The target was a diacylglyceryl transferase from a Paracoccaceae bacterium, possibly just one domain of it. The binding site lay mostly across its beta strands, where hydrophobic side chains sat among lysines, with acidic loops alongside.

The target had this sequence: MLTNSYNQIDETQHPIDMVEELATLNSWDFNRITDDKIVMNVEALWRNYVLTLAISEEDKILKLVCSFEIKASKHSLSKIYETLNIINDLIWSGAFTYLPSENIIIYKYGLLLNHDYDLTDSQIDQILSDALTNCEGFYPSLQKVVWGGASPSEAIGIAMMPTQGEA

The starting binder was a nanobody: QVQLVESGGGLVQPGGSLRLSCAASGFTISSYDMYWVRQAPGKGPEWLSHMNDKDGATKYTDSVKGRFTISRDNAKNTLYLQMNSLKPDDTAVYYCVADDSGKYLLFYWGQGTQVTVSS

Structure prediction before any mutation:
């Protein structure tokens, strides 16, 4: 066992450095854009996700965007918005939106930071994991609305409840 | 629609100069983080220069620091890259890139302009 070098003062690690380490460990394709910004391309079960994290020093926020392509027809656009409203009602962290000019679904998450960026590796890992899990978990429902002709309630599975007045 | 159109590339001898332009439409360039990125054949993208969306502060990668200057003209909604003391290693396609860091963190790329430095 080699003696660790304790003569060097161990400073709090920058959150984007932690993200880069995790991206390397997961063998994700990534680009470190600046000291405060990184973009990753993550292949998962359903889609390839573009995962971008940035620190806003002015606002003291860690920002995350996870996005994927889904092309809606004009006929499915209102159903997509309704489905996203239902999804956003079901989750406590982050929010989904659809940007029709780009044909993408966007998951956005923001974490208020303290003065010293007091985040752990496990918190960063959880933030990344939750973003990917939410996108993967709800992608099939969005696909059913866009391609399968499902109503928003059916796509999320709400229509399976046998109650009067349920939309 | 966000659009970025680069121009000003071409063939130049080592030691020469070029000025690239990037005309932006669909957004105000002073509200976005703006970048110049180059890609040489068979290599990954190299992020050369950055102009900050809030204060206009500039940063450069070491390989171009002192030789390249990023600037903008807000009245023309145009970004520039002044390239001096060009070397054969600067040969690449040069892209103007914008990022909506205040909203979606999405990257918008121009179609690129070829710069070739050769005697």
């Amino acid at each position: 066992m080699l003696t660790n070098s304790y003569n060097q003062i161990d400073e709090t690690q920058h959150p984007i450095d932690m993200v880069e380490e995790l991206a390397t460990l997961n063998s994700w394709d990534f680009n470190r854009i600046t000291d405060d910004k990184i973009v990753m391309n993550v292949e998962a079960l359903w889609r390839n996700y573009v995962l971008t994290l940035a620190i806003s020093e002015e606002d003291k926020i860690l920002k995350l965007v996870c996005s994927f392509e889904i092309k809606a027809s004009k006929h499915s656009l209102s159903k997509i918005y309704e489905t996203l409203n239902i999804i956003n009602d079901l989750i406590w962290s982050g929010a989904f939106t659809y940007l029709p000019s780009e044909n993408i679904i966007i998951y956005k998450y923001g974490l208020l930071l303290n003065h010293d960026y007091d985040l752990t590796d496990s918190q960063i890992d959880q933030i990344l994991s939750d973003a990917l899990t939410n996108c993967e978990g709800f992608y099939p429902s969005l696909q059913k609305v866009v391609w399968g002709g499902a109503s928003p309630s059916e796509a999320i599975g709400i229509a399976m409840m046998p109650t009067q007045g349920e939309a | 629609q966000v659009q970025l159109v680069e121009s000003g590339g071409g063939l130049v001898q080592p030691g020469g100069s070029l000025r690239l332009s990037c005309a932006a439409s669909g957004f105000t360039i002073s509200s976005y983080d703006m970048y110049w990125v180059r890609q040489a054949p068979g290599k990954g993208p190299e992020w050369l220069s950055h102009m900050n969306d809030k204060d206009g502060a500039t940063k450069y990668t070491d390989s171009v620091k002192g030789r390249f200057t990023i600037s903008r003209d807000n009245a023309k909604n145009t970004l520039y890259l002044q390239m001096n003391s060009l070397k054969p290693d600067d040969t690449a396609v040069y892209y103007c890139v914008a990022d909506d860091s205040g909203k979606y963190l999405l990257f918008y790329w121009g179609q690129g302009t070829q710069v070739t430095v050769s005697s």

Residues were numbered sequentially along each chain, with no antibody numbering scheme. All structures and statements about binding came from computed predictions, not measurements.

At the outset, the binder's Asp33, Tyr35 and Asp99 surrounded the target's Lys37, while its framework Trp47 rested on the target's Ile33. From CDR2, Lys54 reached the target's Glu58 and Asp59, and CDR3 spread hydrophobic side chains over the strands. Each mutant was built on, and compared with, the best design so far, the parent sequence.

The first mutant had glutamate in place of Asp99 and histidine in place of Tyr104, both in CDR3. It was predicted to be neutral. The longer acid kept the salt bridge to the target's Lys37, and histidine lay against the target's Leu99, Ile106 and Lys108 as tyrosine had. The binder's Ser101 gained a hydrogen bond to Lys37, to no evident benefit. The parent sequence stayed.

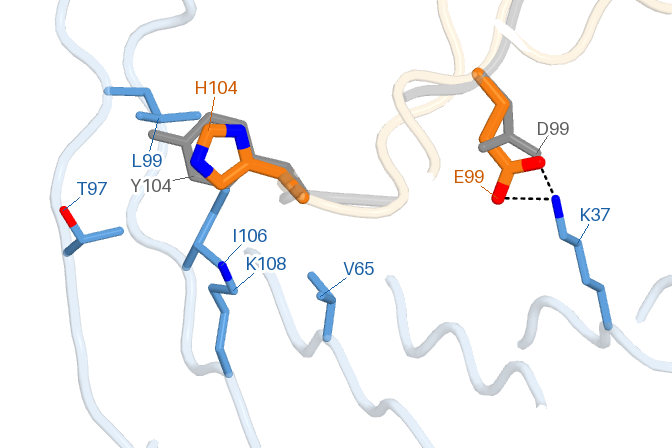
Glutamate in place of Asp99 and histidine in place of Tyr104, with old side chains gray, new ones orange, and target residues including Lys37, Leu99, Ile106 and Lys108 blue. The close-ups each come from a single predicted structure, whose polar contacts are dashed; the description keeps to bonds found in a majority of the models.

With valine in place of Ile29 in CDR1 and arginine in place of Lys103 in CDR3, predicted affinity increased. Position 29 had no lasting contact with the target before or after, and arginine kept the same backbone hydrogen bond to the target's Lys108. The contacts did not explain the gain. This mutant became the parent sequence.

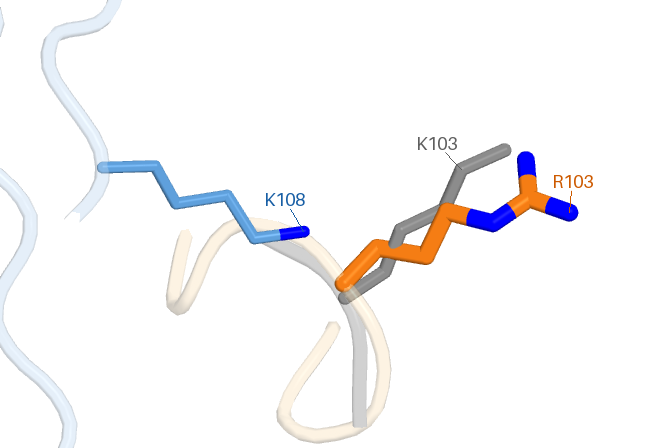
Arginine in place of Lys103, beside the target's Lys108.

Next came arginine in place of Lys54 in CDR2 and isoleucine in place of Leu105 in CDR3. Predicted binding was essentially unchanged. Arginine formed salt bridges with the target's Glu58 and Asp59, where lysine had bridged only to Asp59. Isoleucine stayed on the target's Thr52, Lys63 and Val65, trading Ala54 for Lys37. Preserving charge and hydrophobic bulk seemed tolerable, but neither replacement was kept.

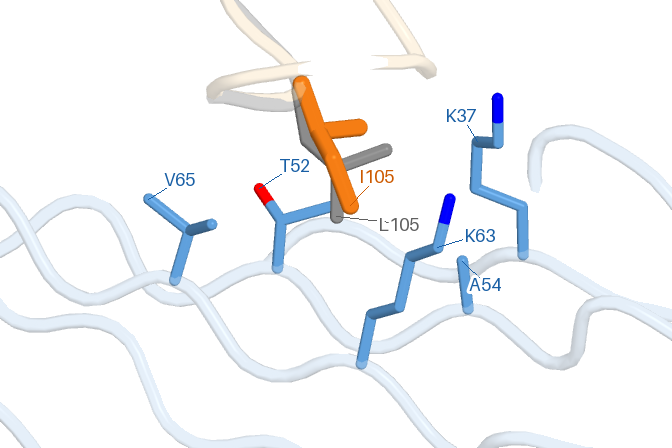
Isoleucine in place of Leu105, among the target's Lys37, Thr52, Ala54, Lys63 and Val65.

Tryptophan in place of Tyr104, together with alanine in place of Leu105, was predicted to be strongly deleterious. The model gave no reliable binding position, so new contacts could not be read. In the parent sequence, these CDR3 neighbours had covered the target's Leu99, Ile106 and Val65, among others. The larger ring might have crowded the surface, or alanine might have left a hollow. Both were discarded.

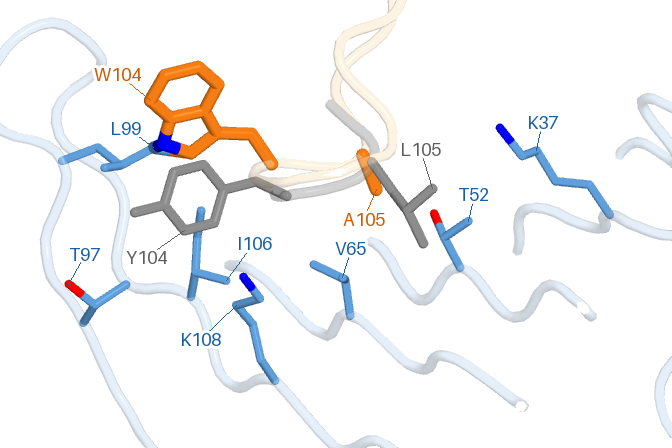
Tryptophan in place of Tyr104 and alanine in place of Leu105, near the target's Val65, Leu99 and Ile106.

Another mutant combined lysine in place of Asp33, in CDR1, with alanine in place of Leu105. Predicted affinity decreased sharply, and the complex could not be modelled with confidence. Asp33 had formed a salt bridge with the target's Lys37, which a lysine would be expected to repel. Alanine also removed most of the side chain that had rested on the target's Thr52 and Val65. Either could have been responsible, and the parent sequence stood.

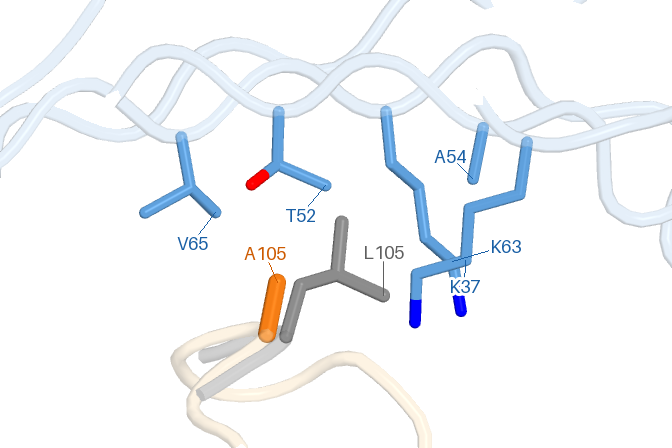
Alanine in place of Leu105, with the target's Thr52, Ala54, Lys63 and Val65.

When CDR3 received tyrosine in place of Asp99 and tryptophan in place of Arg103, predicted binding was greatly reduced. No dependable arrangement of the chains emerged. Arg103 had bonded to the target's Lys108 through the backbone, which tryptophan could in principle also do, whereas tyrosine could not supply Asp99's charge to the target's Lys37. That made the lost acid the likelier cause, though it was not tested alone. Neither replacement was retained.

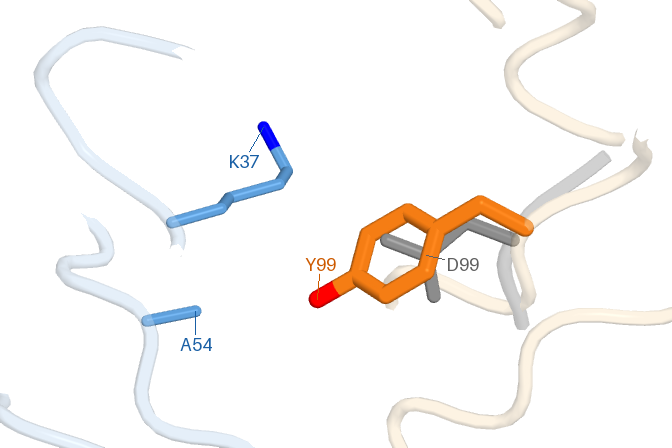
Tyrosine in place of Asp99, near the target's Lys37 and Ala54.

For arginine in place of both Lys59 in CDR2 and Tyr104 in CDR3, predicted affinity decreased. Position 59 made no persistent contact in either form. At 104, arginine kept the target's Leu99 but lost Ile106 and Lys108. A positive side chain was plausibly a poor match for a hydrophobic patch bordered by lysine, and the mutant was dropped.

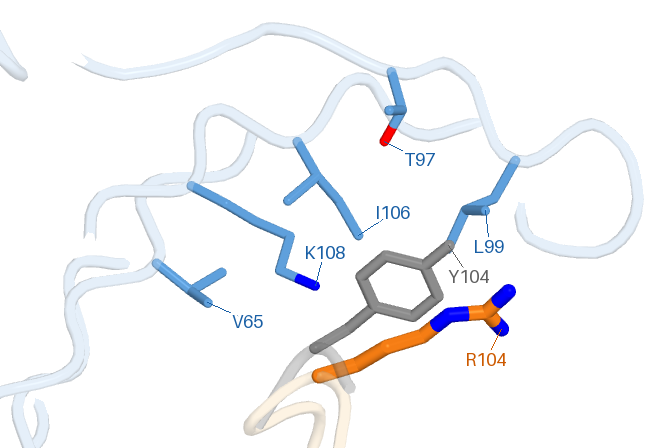
Arginine in place of Tyr104, facing the target's Leu99, Ile106 and Lys108.

Asparagine in place of Ser101 and serine in place of Phe107, both in CDR3, were together predicted to be highly deleterious. The binder's placement became uncertain. Ser101 had made a backbone hydrogen bond to the target's Lys63, while Phe107 had covered the target's Ile33, Lys37, Val39 and Thr52. A small polar serine could hardly fill in for that ring, which probably contributed. The parent sequence remained.

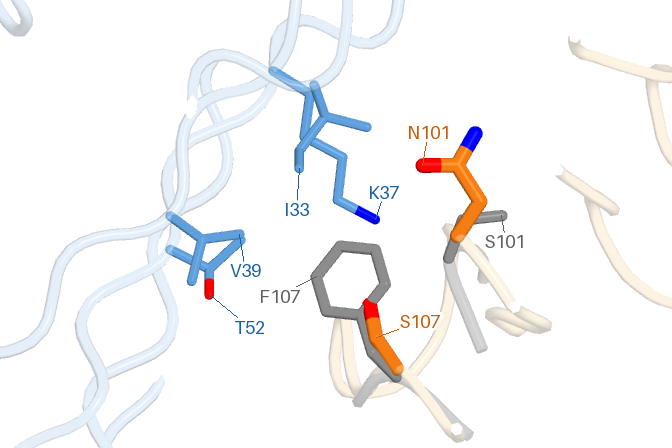
Asparagine in place of Ser101 and serine in place of Phe107, with the target's Ile33, Lys37, Val39 and Thr52.

The following mutant carried aspartate in place of Ser101 and threonine in place of Tyr104. Predicted binding was improved. Aspartate preserved the backbone hydrogen bond to the target's Lys63 and added salt bridges to both Lys37 and Lys63. Threonine still touched the target's Leu99 and Ile106, though not Lys108, and the binder's Lys54 slipped away from the target's Glu58. The new charge pairing was the most plausible source of the gain, although both replacements arrived together. They entered the parent sequence.

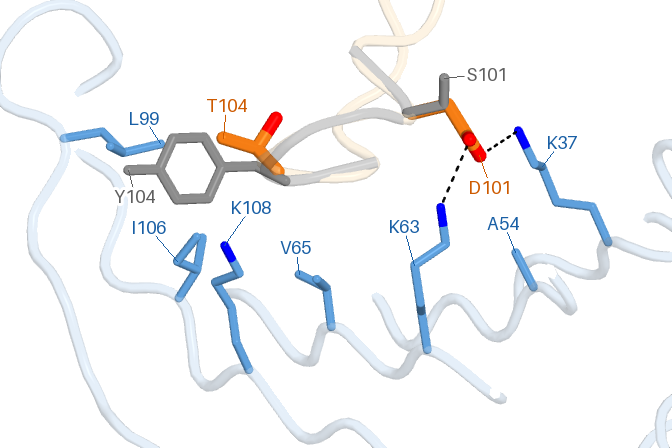
Aspartate in place of Ser101 and threonine in place of Tyr104, with the target's Lys37, Lys63, Leu99 and Ile106.

On this background, tyrosine in place of Asp99 and isoleucine in place of Leu106, both in CDR3, caused a large decrease in predicted affinity. Tyrosine leaned on the target's Lys37 without pairing with its charge, and the binder's Asp33 and Asp101 also lost their salt bridges to that lysine. Leucine had contacted the target's Ile104 and Ile106, but isoleucine only grazed Ile104. Both the acidic cluster and the hydrophobic fit appeared to suffer, and the mutant was set aside.

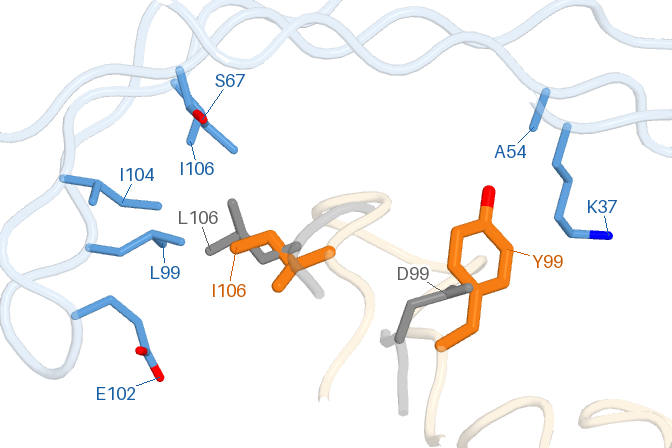
Tyrosine in place of Asp99 and isoleucine in place of Leu106, near the target's Lys37, Ile104 and Ile106.

Serine in place of Asp99 was then paired with isoleucine in place of Leu105. Predicted binding was much reduced, with no trustworthy model of the complex. Isoleucine at 105 had been tolerated in an earlier background, so suspicion fell on the loss of Asp99's salt bridge to the target's Lys37. Of the replacements tried at 99, only glutamate, which kept the charge, had appeared in a mutant that held its ground. The parent sequence was kept.

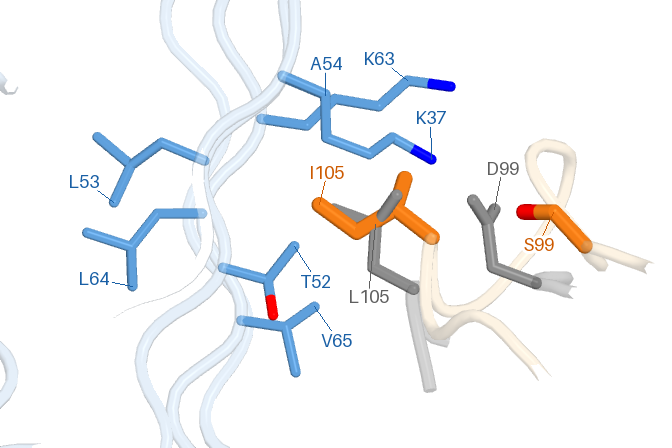
Serine in place of Asp99 and isoleucine in place of Leu105, with the target's Lys37, Thr52, Lys63 and Val65.

A mutant with glycine in place of Asp101 and aspartate in place of Leu106 was predicted to be severely deleterious. Its position on the target was unresolved. Glycine removed the acid that had paired with the target's Lys37 and Lys63, while aspartate put a charge where leucine had met the target's Ile104 and Ile106. Burying a charge against hydrocarbon is usually costly, but the two effects could not be separated. Neither replacement went forward.

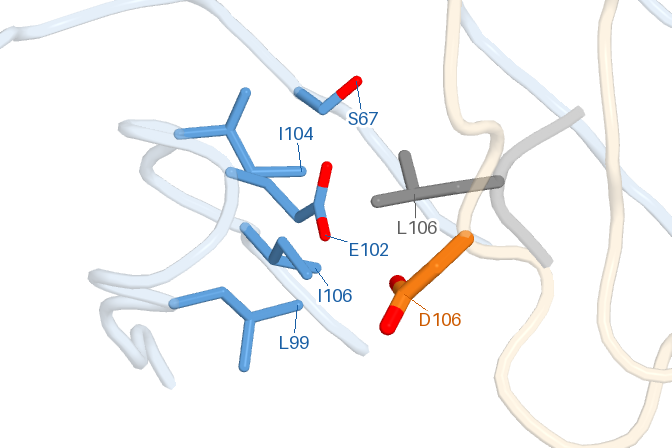
Aspartate in place of Leu106, near the target's Glu102, Ile104 and Ile106.

Glycine in place of Asp101 appeared again, now with asparagine in place of Tyr108 in CDR3. Predicted affinity decreased steeply, and no convincing complex was obtained. Tyr108 had rested against the target's Glu102 and hydrogen-bonded to it, which the shorter asparagine might not manage. Glycine again gave up the salt bridges at 101 and may have made the loop more flexible. The parent sequence did not change.

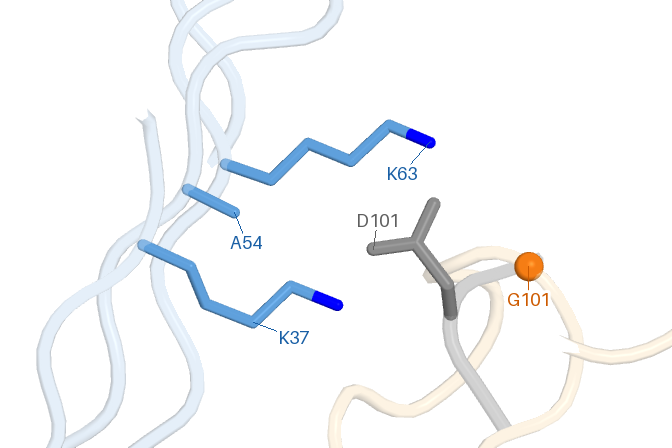
Glycine in place of Asp101, beside the target's Lys37, Ala54 and Lys63.

With arginine in place of Lys54 and isoleucine in place of Asp101, predicted binding was markedly reduced. Arginine again engaged the target's Glu58 as well as Asp59. Isoleucine retained the backbone hydrogen bond to the target's Lys63 but lost the salt bridges, and the binder's Phe107 left the target's Ile33. Since arginine had been tolerated before, the hydrophobic residue between the target's lysines was the likelier problem. This mutant was also left behind.

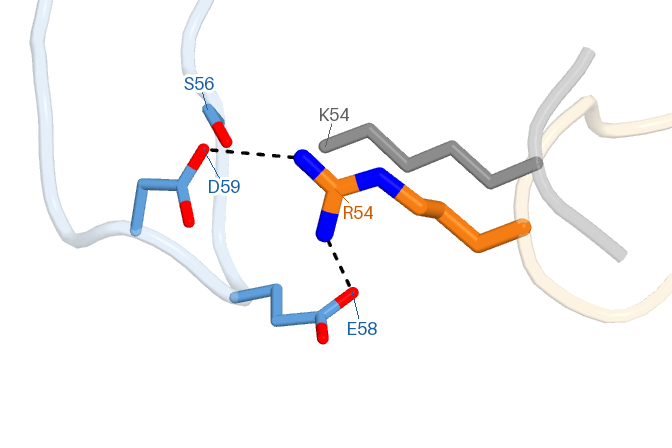
Arginine in place of Lys54, by the target's Ser56, Glu58 and Asp59.

In CDR2, serine in place of Asn52 and glycine in place of Lys54 were jointly predicted to be deleterious. Neither asparagine nor serine at 52 held on to the target, while glycine gave up the salt bridge to the target's Asp59. This suggested that a positive charge beside the acidic loop was useful, and the parent sequence kept both its residues.

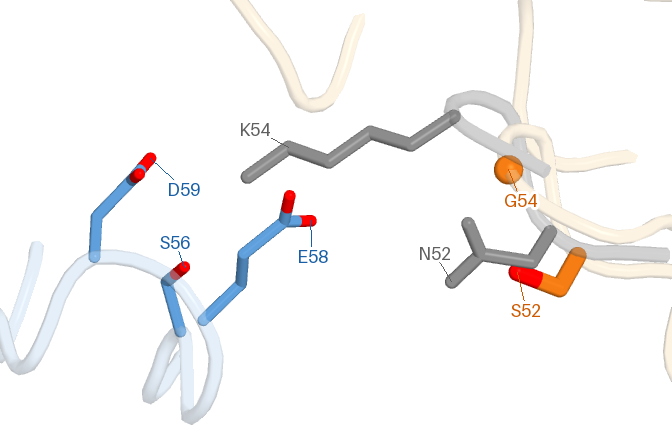
Serine in place of Asn52 and glycine in place of Lys54, near the target's Ser56, Glu58 and Asp59.

Then came glutamate in place of Asp101 and tyrosine in place of Phe107. Predicted affinity decreased substantially. Glutamate kept the salt bridge to the target's Lys37 and the backbone hydrogen bond to Lys63, but lost the salt bridge to Lys63. Tyrosine stayed on the target's Ile33 and Val39 and added Thr52. The longer acid may have fitted poorly, or the hydroxyl may have been awkward to bury, though the contacts hardly accounted for so large a drop. Neither was adopted.

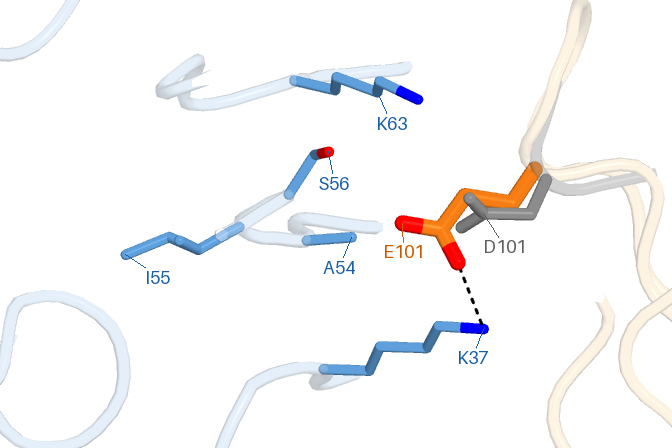
Glutamate in place of Asp101, with the target's Lys37, Ser56 and Lys63.

Threonine in place of Asp55 in CDR2, with alanine in place of Gly102 in CDR3, was predicted to be beneficial. Aspartate had made no stable contact, and threonine only brushed the target's Glu58. Position 102 formed no regular contact in either version. Removing a negative charge near the acidic loop might have eased repulsion, and alanine might have stiffened CDR3, but the contacts established neither explanation. Both replacements joined the parent sequence.

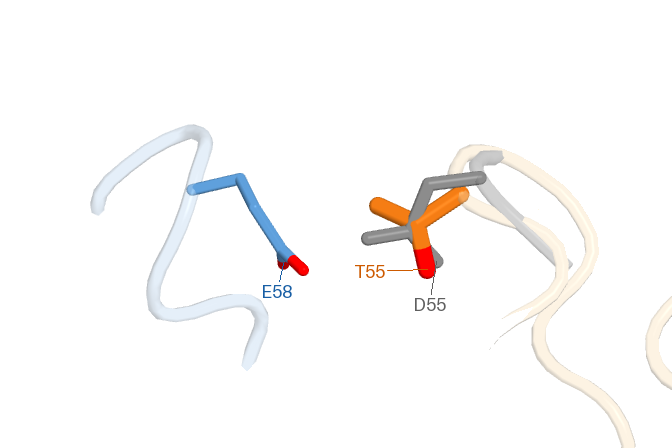
Threonine in place of Asp55, beside the target's Glu58.

That mutant was the best design overall, with a confidently modelled interface and predicted binding far better than at the start. It had acquired Val29, Thr55, Asp101, Ala102, Arg103 and Thr104.

Its sequence was: QVQLVESGGGLVQPGGSLRLSCAASGFTVSSYDMYWVRQAPGKGPEWLSHMNDKTGATKYTDSVKGRFTISRDNAKNTLYLQMNSLKPDDTAVYYCVADDDARTLLFYWGQGTQVTVSS

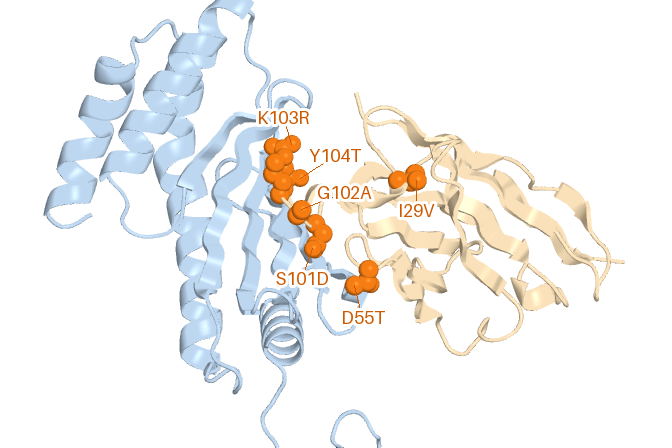
The whole final complex, with the target pale blue, the binder pale orange, and side chains that differ from the start as orange spheres.

What the predictions favored, above all, was a cluster of binder acids around the target's Lys37: Asp33, an acid at 99, and Asp101, which also reached Lys63. They favored hydrophobic bulk beside it, with Leu105 over the target's Val65, Leu106 against Ile104, and Phe107 over Ile33 and Val39. Binder position 104 could be as small as threonine while still covering the target's Leu99 and Ile106. At the edges, the preferred designs kept a positive residue at 54 for the target's Asp59 and Tyr108 against its Glu102, and the best had a neutral residue at 55.

Because replacements came in pairs, these preferences remained inferences. The predictions argued against removing or reversing the charges facing Lys37, lengthening Asp101, putting arginine at 104, or exchanging the hydrophobic side chains at 105 to 107 for small or charged ones.